# Substitutions at a nanobody interface with a DUF1486 family protein

The target is a DUF1486 family protein from Haloquadratum walsbyi: MTLSSRQIEATRAYYQSIDQDNYTKLTSLLTPEFTHQRSDQTLAGREQFVQFMRDERPVTDTTHVVESIYTDNNEVAVRGRLVQDGELLFEFVDIFSFDEDSMSGLQTYTQ

The starting binder is a nanobody (VHH): QVQLQESGGGLVQAGGSLRLSCAASGRTSSLGIMGWFRQAPGKEREFVAAIVLKIGTTNYADSVKGRFTISRDNAKNTVYLQMNSLKPEDTAVYYCAAKDNFFSYTNMDYWGQGTQVTVSS

Predicted starting complex, target first:
Amino acid sequence: MTLSSRQIEATRAYYQSIDQDNYTKLTSLLTPEFTHQRSDQTLAGREQFVQFMRDERPVTDTTHVVESIYTDNNEVAVRGRLVQDGELLFEFVDIFSFDEDSMSGLQTYTQ
Amino acid sequence: QVQLQESGGGLVQAGGSLRLSCAASGRTSSLGIMGWFRQAPGKEREFVAAIVLKIGTTNYADSVKGRFTISRDNAKNTVYLQMNSLKPEDTAVYYCAAKDNFFSYTNMDYWGQGTQVTVSS
Repeated sequence: MTLSSRQIEATRAYYQSIDQDNYTKLTSLLTPEFTHQRSDQTLAGREQFVQFMRDERPVTDTTHVVESIYTDNNEVAVRGRLVQDGELLFEFVDIFSFDEDSMSGLQTYTQ
Repeated sequence: QVQLQESGGGLVQAGGSLRLSCAASGRTSSLGIMGWFRQAPGKEREFVAAIVLKIGTTNYADSVKGRFTISRDNAKNTVYLQMNSLKPEDTAVYYCAAKDNFFSYTNMDYWGQGTQVTVSS
């Protein structure tokens, strides 16, 4: 299995772990220094990010619908939608940065 | 581009109730979260309650759970805070706040001027 293929699998597992409330799995996908960047906040560190996703999100009980995946040079870009009970909440582009098999960063853009 | 106007503050005895209102005007179609923060003298501003406008999901600070209820009227771009069983420690300036997205309750984009709530013993 190629490195790119493993990175795509890790990307799908990222969304699945969030959608299934599996934060042990989520933690296993990330480097210790993982940073999530959005226009309105930055969460620096794996533990801070996982705590936020587990305990602090305003909206949970959602599904990430992955529409397209693009890869290049240890980055994976995902175009998708966040959905709750059949209702579109927002559209997104996520750009994951990898250190081999582990995610080192995520930049999120929403519409 | 969004203005927030609070109303409903005042003086009330412990055990009493107040209802705060916050009306949003301007470019409100992008608002994701509206809510309430409060600041007592000598303390930092703290989160009280918020509602995700699109889906109605609410969140409360532990200190107010069971006593305060946030609700919305999306047609009027207004949220309400029903405050019951008030205690002297609820005394604070209450600020309405709003945010263009719903990804966290932090870093609110818009703030009202605040309304004083005073709970006497």

The site includes a polar stretch of the target from Arg38 to Gln41, helix residues Phe52 and Glu56, and a loop carrying Pro58 and Val59. Target strands also supply Glu87, Leu88, Leu89, Phe90 and Thr110. The nanobody meets this surface with its three binding loops, CDR1, CDR2 and CDR3.

Numbering runs sequentially along each chain and follows no antibody scheme. All structures are computer models, and the binding effects are predicted from them rather than measured.

## CDR3 at the Pro58 loop and the polar stretch

Step 1, Y105V, is predicted to be very harmful. The binder's Tyr105 rests against target Pro58, whereas the valine variant cannot be placed reliably on the target. Aromatic faces pair well with proline rings, and a short, branched valine probably cannot supply that surface.

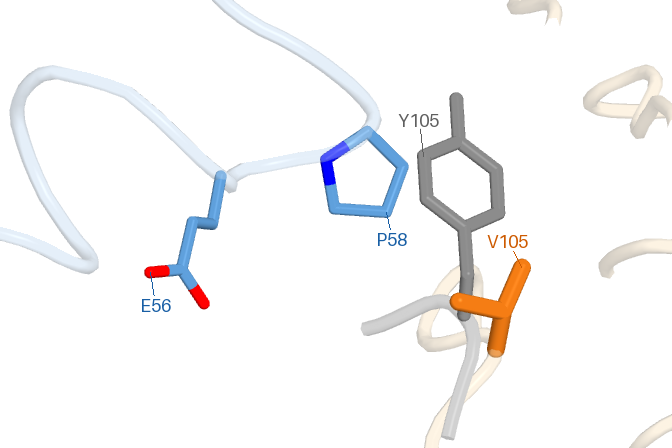
Y105V is overlaid on the earlier design's pose, with the old side chain in gray, the new one in orange and target Glu56 and Pro58 in blue. Throughout, dashed lines are the polar contacts of just the one model drawn; the description keeps to bonds found in a majority of the models.

Step 2 makes K99E, and the prediction is again very harmful. Binder Lys99 forms a salt bridge with target Asp40, and no dependable arrangement emerges for the variant. Reversing the charge plausibly turns an attraction into a repulsion.

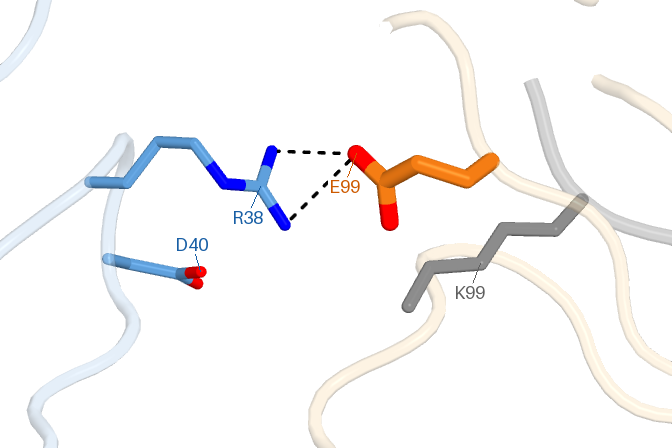
K99E is shown beside target Arg38 and Asp40.

Step 3 combines T57F with Y105F, a pair predicted to be strongly harmful. Beforehand, binder Thr57 in CDR2 only grazes target Pro58, while Tyr105 lies against it. Afterwards, the binding geometry is uncertain. Either the added bulk at 57 or the missing hydroxyl at 105 could be responsible.

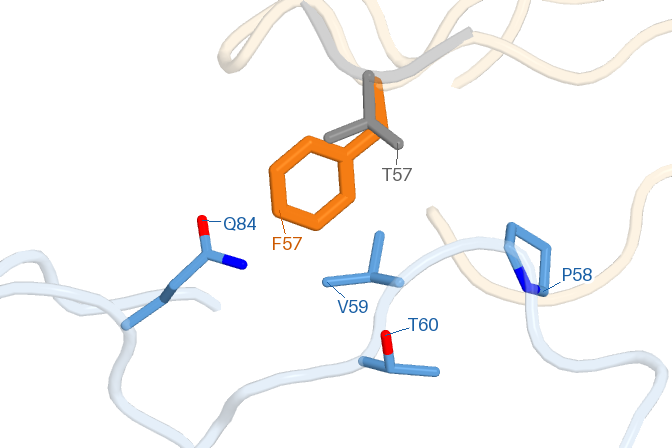
T57F is superimposed on the earlier pose near target Pro58, Val59, Thr60 and Gln84.

In step 4, T57I and S104T together are predicted to be very harmful. Binder Thr57 skims target Pro58, and Ser104 hydrogen-bonds to target Gln41 while touching Phe52. The variant has no convincing placement. An extra methyl group might crowd position 104, but its effect cannot be separated from that of Ile57.

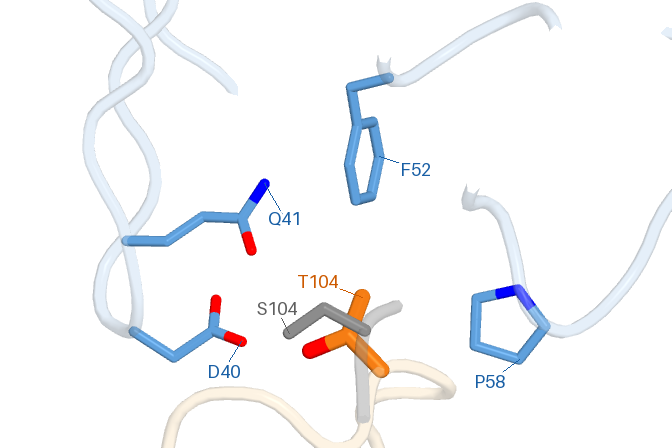
S104T is overlaid on the earlier pose among target Asp40, Gln41, Phe52 and Pro58.

Step 5 introduces Y105W, which is predicted to be helpful. Like the tyrosine, binder Trp105 lies against target Pro58, and its larger ring system probably covers the proline more fully. The substitution is carried forward in the best design so far.

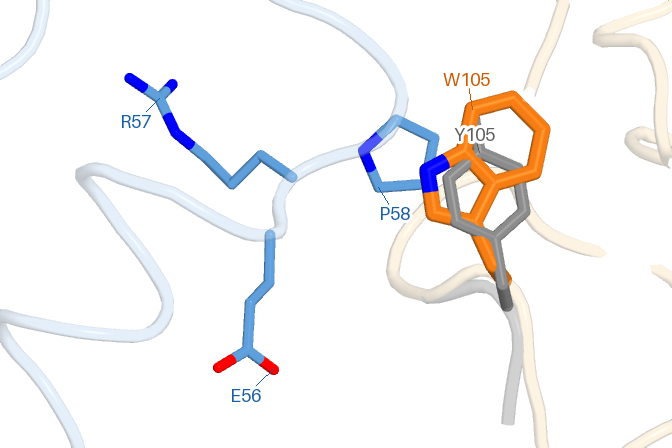
Y105W appears with target Glu56, Arg57 and Pro58.

## The surface around Val59 and Phe90

Step 6 pairs V52Y with I55N and is predicted to be severely harmful. Binder Val52 and Ile55 both make nonpolar contact with target Val59, and the variant cannot be positioned with confidence. Tyrosine may be too bulky, asparagine too polar, or both.

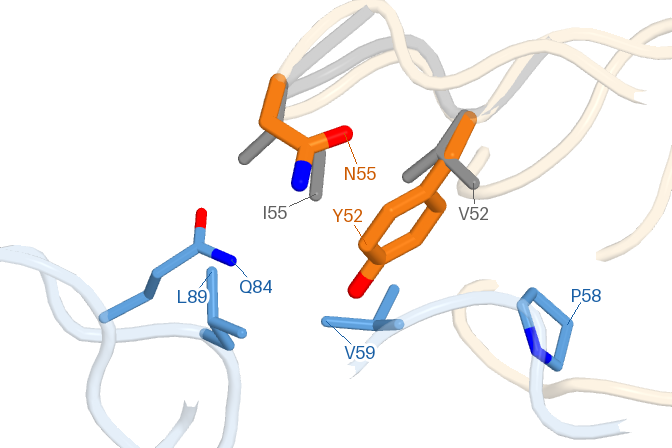
V52Y and I55N are superimposed on the earlier pose near target Pro58, Val59, Gln84 and Leu89.

The substitution in step 7, F102T, is predicted to be harmful. Binder Phe102 sits against target Val59, Leu89 and Phe90, while threonine only brushes these and Pro58. A small polar side chain probably leaves this hydrophobic patch poorly covered. Other contacts shift too: binder Ser104 gains a hydrogen bond to target Gln41, and binder Asn101 loses its bond to target Asp40.

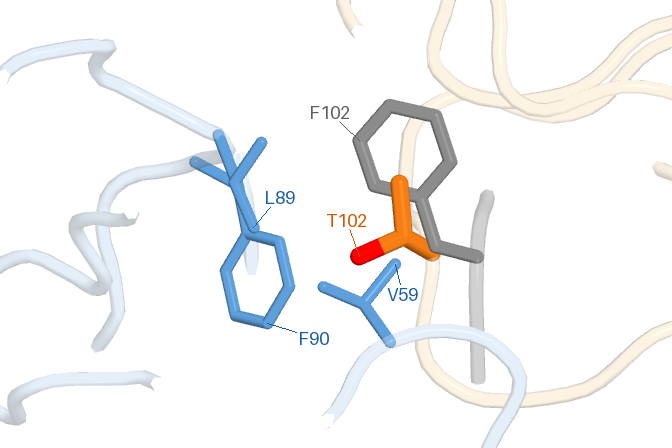
F102T is shown against target Val59, Leu89 and Phe90.

Step 8 makes S29V and F102I, and the pair is predicted to be helpful. Binder Ile102 keeps the contacts with target Val59, Leu89 and Phe90, suggesting that this patch accepts a hydrophobic side chain without a ring. Binder position 29 has no lasting contact before or after, although that does not rule out an indirect contribution. Both substitutions join Trp105 in the best design so far.

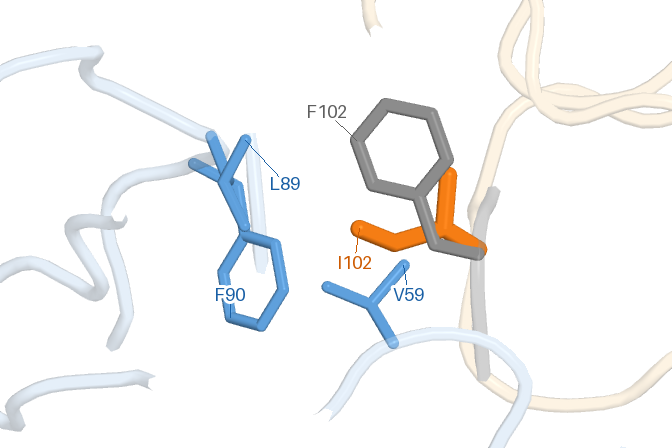
F102I is shown against target Val59, Leu89 and Phe90.

For step 9, T57V with F103I, the predicted effect is harmful. Binder position 57 grazes target Pro58 with either side chain. In the best design so far, binder Phe103 leans only on target Arg38, and isoleucine touches Phe90 as well. These contacts do not explain the decline, and neither substitution can be blamed alone.

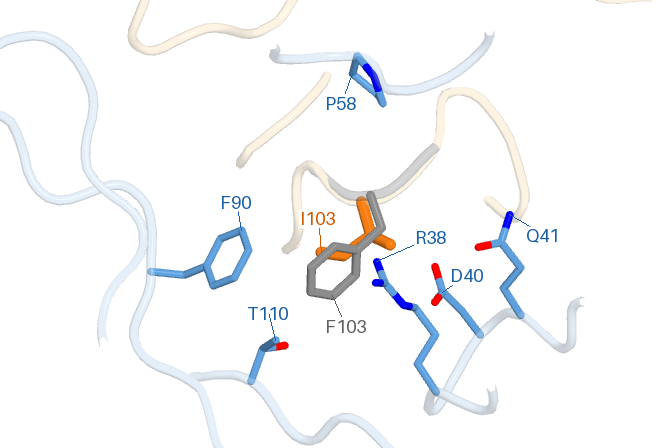
F103I appears among target residues including Arg38, Phe90 and Thr110.

## The strands bearing Glu87 and Arg38

Step 10, K54N, is predicted to be harmful. Binder Lys54 lies along target Glu87 and hydrogen-bonds to the backbone of Leu88, whereas asparagine makes no persistent contact. The shorter side chain probably cannot reach the strand, and it also gives up a positive charge near an acidic residue.

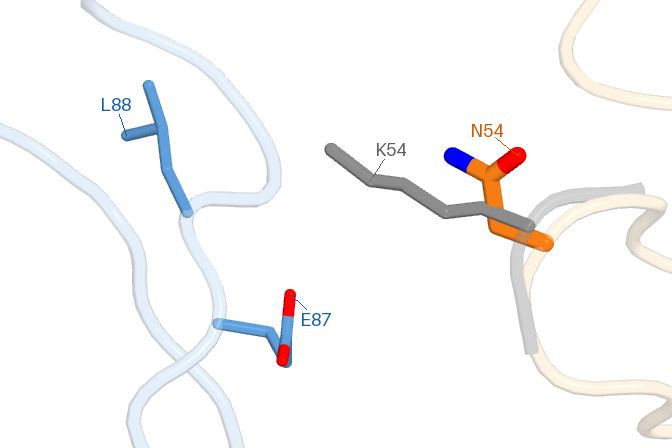
K54N is shown beside target Glu87 and Leu88.

Step 11 brings F103L, predicted to be helpful. Where the phenylalanine touches only target Arg38, binder Leu103 fits against Arg38, Phe90 and Thr110, and its backbone hydrogen-bonds to Arg38. Nearby, binder Asn101 moves its hydrogen bond from target Asp40 to Ser39, and binder Ser104 gains one to Asp40. Leucine's shape seems to let CDR3 settle more closely, and it becomes part of the best design so far.

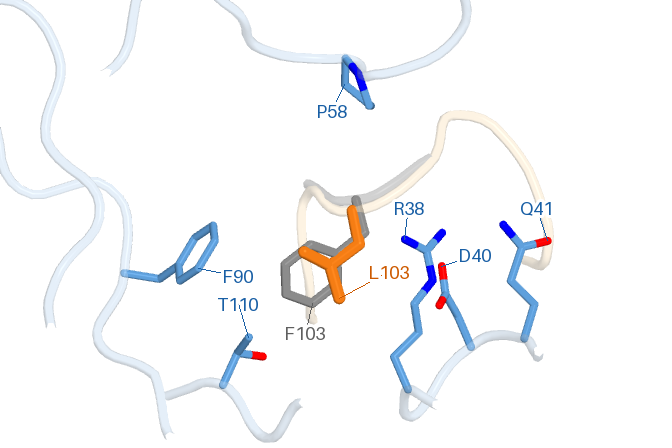
F103L appears among target residues including Arg38, Asp40, Phe90 and Thr110.

In step 12, L103F and N107G are together predicted to be very harmful. Binder Phe103 still touches target Arg38 but loses the backbone hydrogen bond and the contacts with Phe90 and Thr110. Binder Gly107 gives up the contact that asparagine makes with target Asp40. Undoing step 11 likely accounts for some of the cost, and glycine may add to it by loosening the loop.

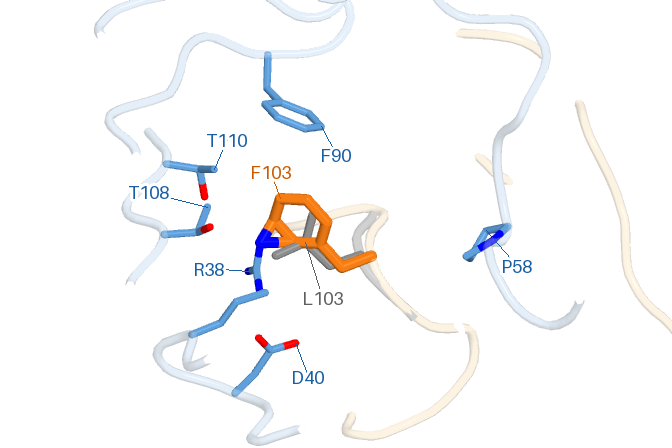
L103F is shown with target residues including Arg38, Phe90, Thr108 and Thr110.

## The Pro58 loop and the neighbouring strands

Step 13 makes W105M, with a strongly harmful predicted effect. The tryptophan ring that meets target Pro58 is gone, and the variant finds no reliable placement. Methionine is hydrophobic but flexible, so this result and the valine result together suggest that the proline is best matched by a broad, flat ring.

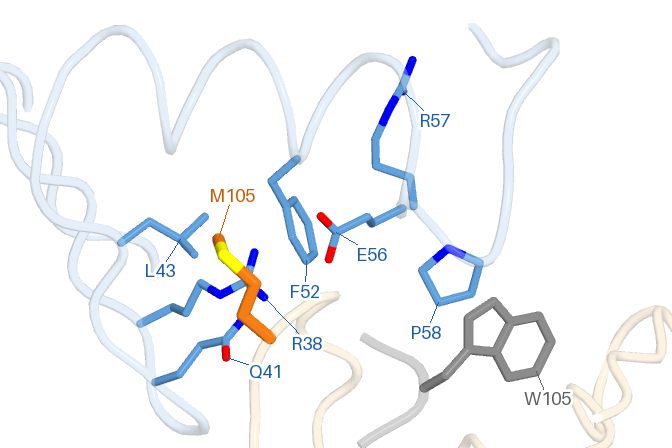
W105M is overlaid on the earlier pose near target residues including Phe52, Glu56, Arg57 and Pro58.

Step 14, M34R with T57N, is predicted to be harmless, leaving the design about level. Binder position 34 makes no stable target contact in either form. Binder Asn57 replaces a glancing touch on target Pro58 with a hydrogen bond to its backbone. That bond may merely replace one to water, or the substitutions may offset each other. Neither is carried forward.

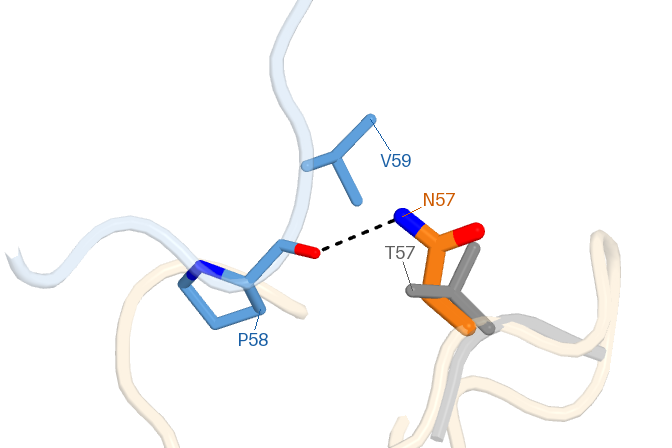
T57N is shown beside target Pro58 and Val59.

Step 15 introduces L103T, which is predicted to be very harmful. Binder Thr103 hydrogen-bonds to target Arg38 and still touches Arg38 and Phe90, but it lacks leucine's contact with Thr110. Binder Asn101 also loses its bond to target Ser39, while Asn107 gains one to the backbone of target Asp40. The polar contacts apparently cannot make up for the lost nonpolar bulk.

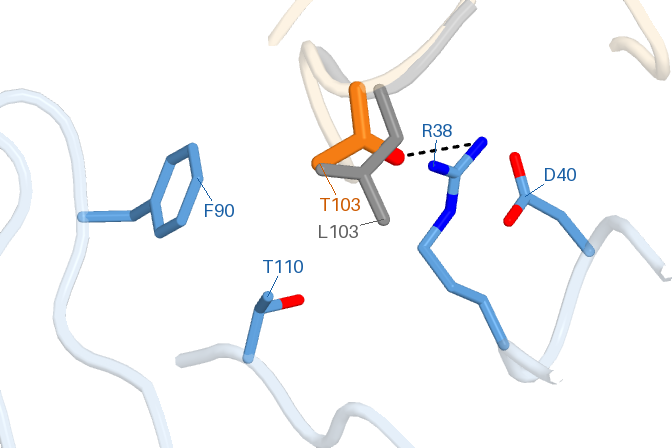
L103T appears with target Arg38, Asp40, Phe90 and Thr110.

In step 16, I55K is predicted to be highly harmful. Binder position 55 trades its nonpolar contact with target Val59 for a salt bridge to Glu87. Meanwhile, binder Lys54 loses its contact with Glu87, and binder Asn101 shifts from target Ser39 to Asp40. The salt bridge probably repays too little of the lost packing, especially if it displaces the neighbouring lysine.

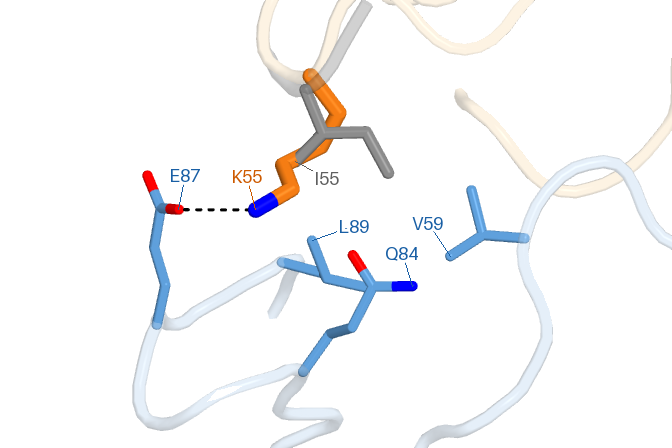
I55K is shown with target Val59, Gln84, Glu87 and Leu89.

## The whole interface

The best design overall carries S29V, F102I, F103L and Y105W: QVQLQESGGGLVQAGGSLRLSCAASGRTVSLGIMGWFRQAPGKEREFVAAIVLKIGTTNYADSVKGRFTISRDNAKNTVYLQMNSLKPEDTAVYYCAAKDNILSWTNMDYWGQGTQVTVSS

It is predicted to bind far better than the starting nanobody, and its interface is modelled with confidence.

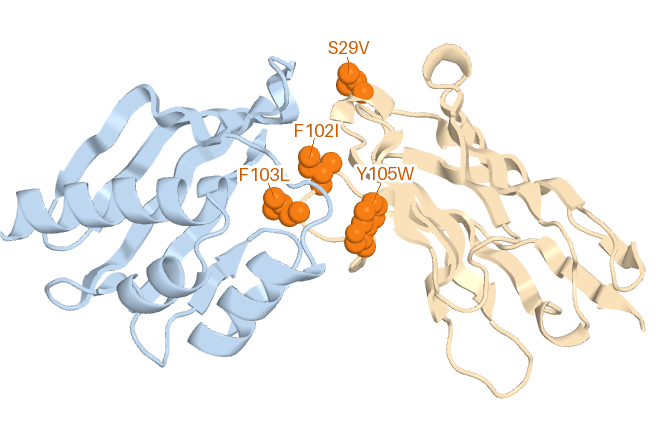
The whole final complex shows the target in pale blue and the binder in pale orange, with side chains that differ from the start as orange spheres.

The predictions favor a binder whose CDR3 presents well-fitted nonpolar side chains. Position 105 does best with a large aromatic, tryptophan, against target Pro58. Position 103 does best with leucine, which spans target Arg38, Phe90 and Thr110. Position 102 suits a hydrophobic residue against target Leu89 and Phe90, although the gain with isoleucine is seen only alongside S29V.

Around this core, the predictions favor keeping binder Lys99 paired with target Asp40, Lys54 reaching target Glu87 and Leu88, and Ile55 against target Val59. The best design also retains Val52 and the small polar residues Ser104 and Asn107, though the evidence for these comes only from paired substitutions.

The changes predicted to be worth avoiding are a nonaromatic residue at 105, a small polar one at 102 or 103, a negative charge at 99 and a short neutral side chain at 54. On this target, the models also disfavor giving up good nonpolar packing in exchange for a new hydrogen bond or salt bridge.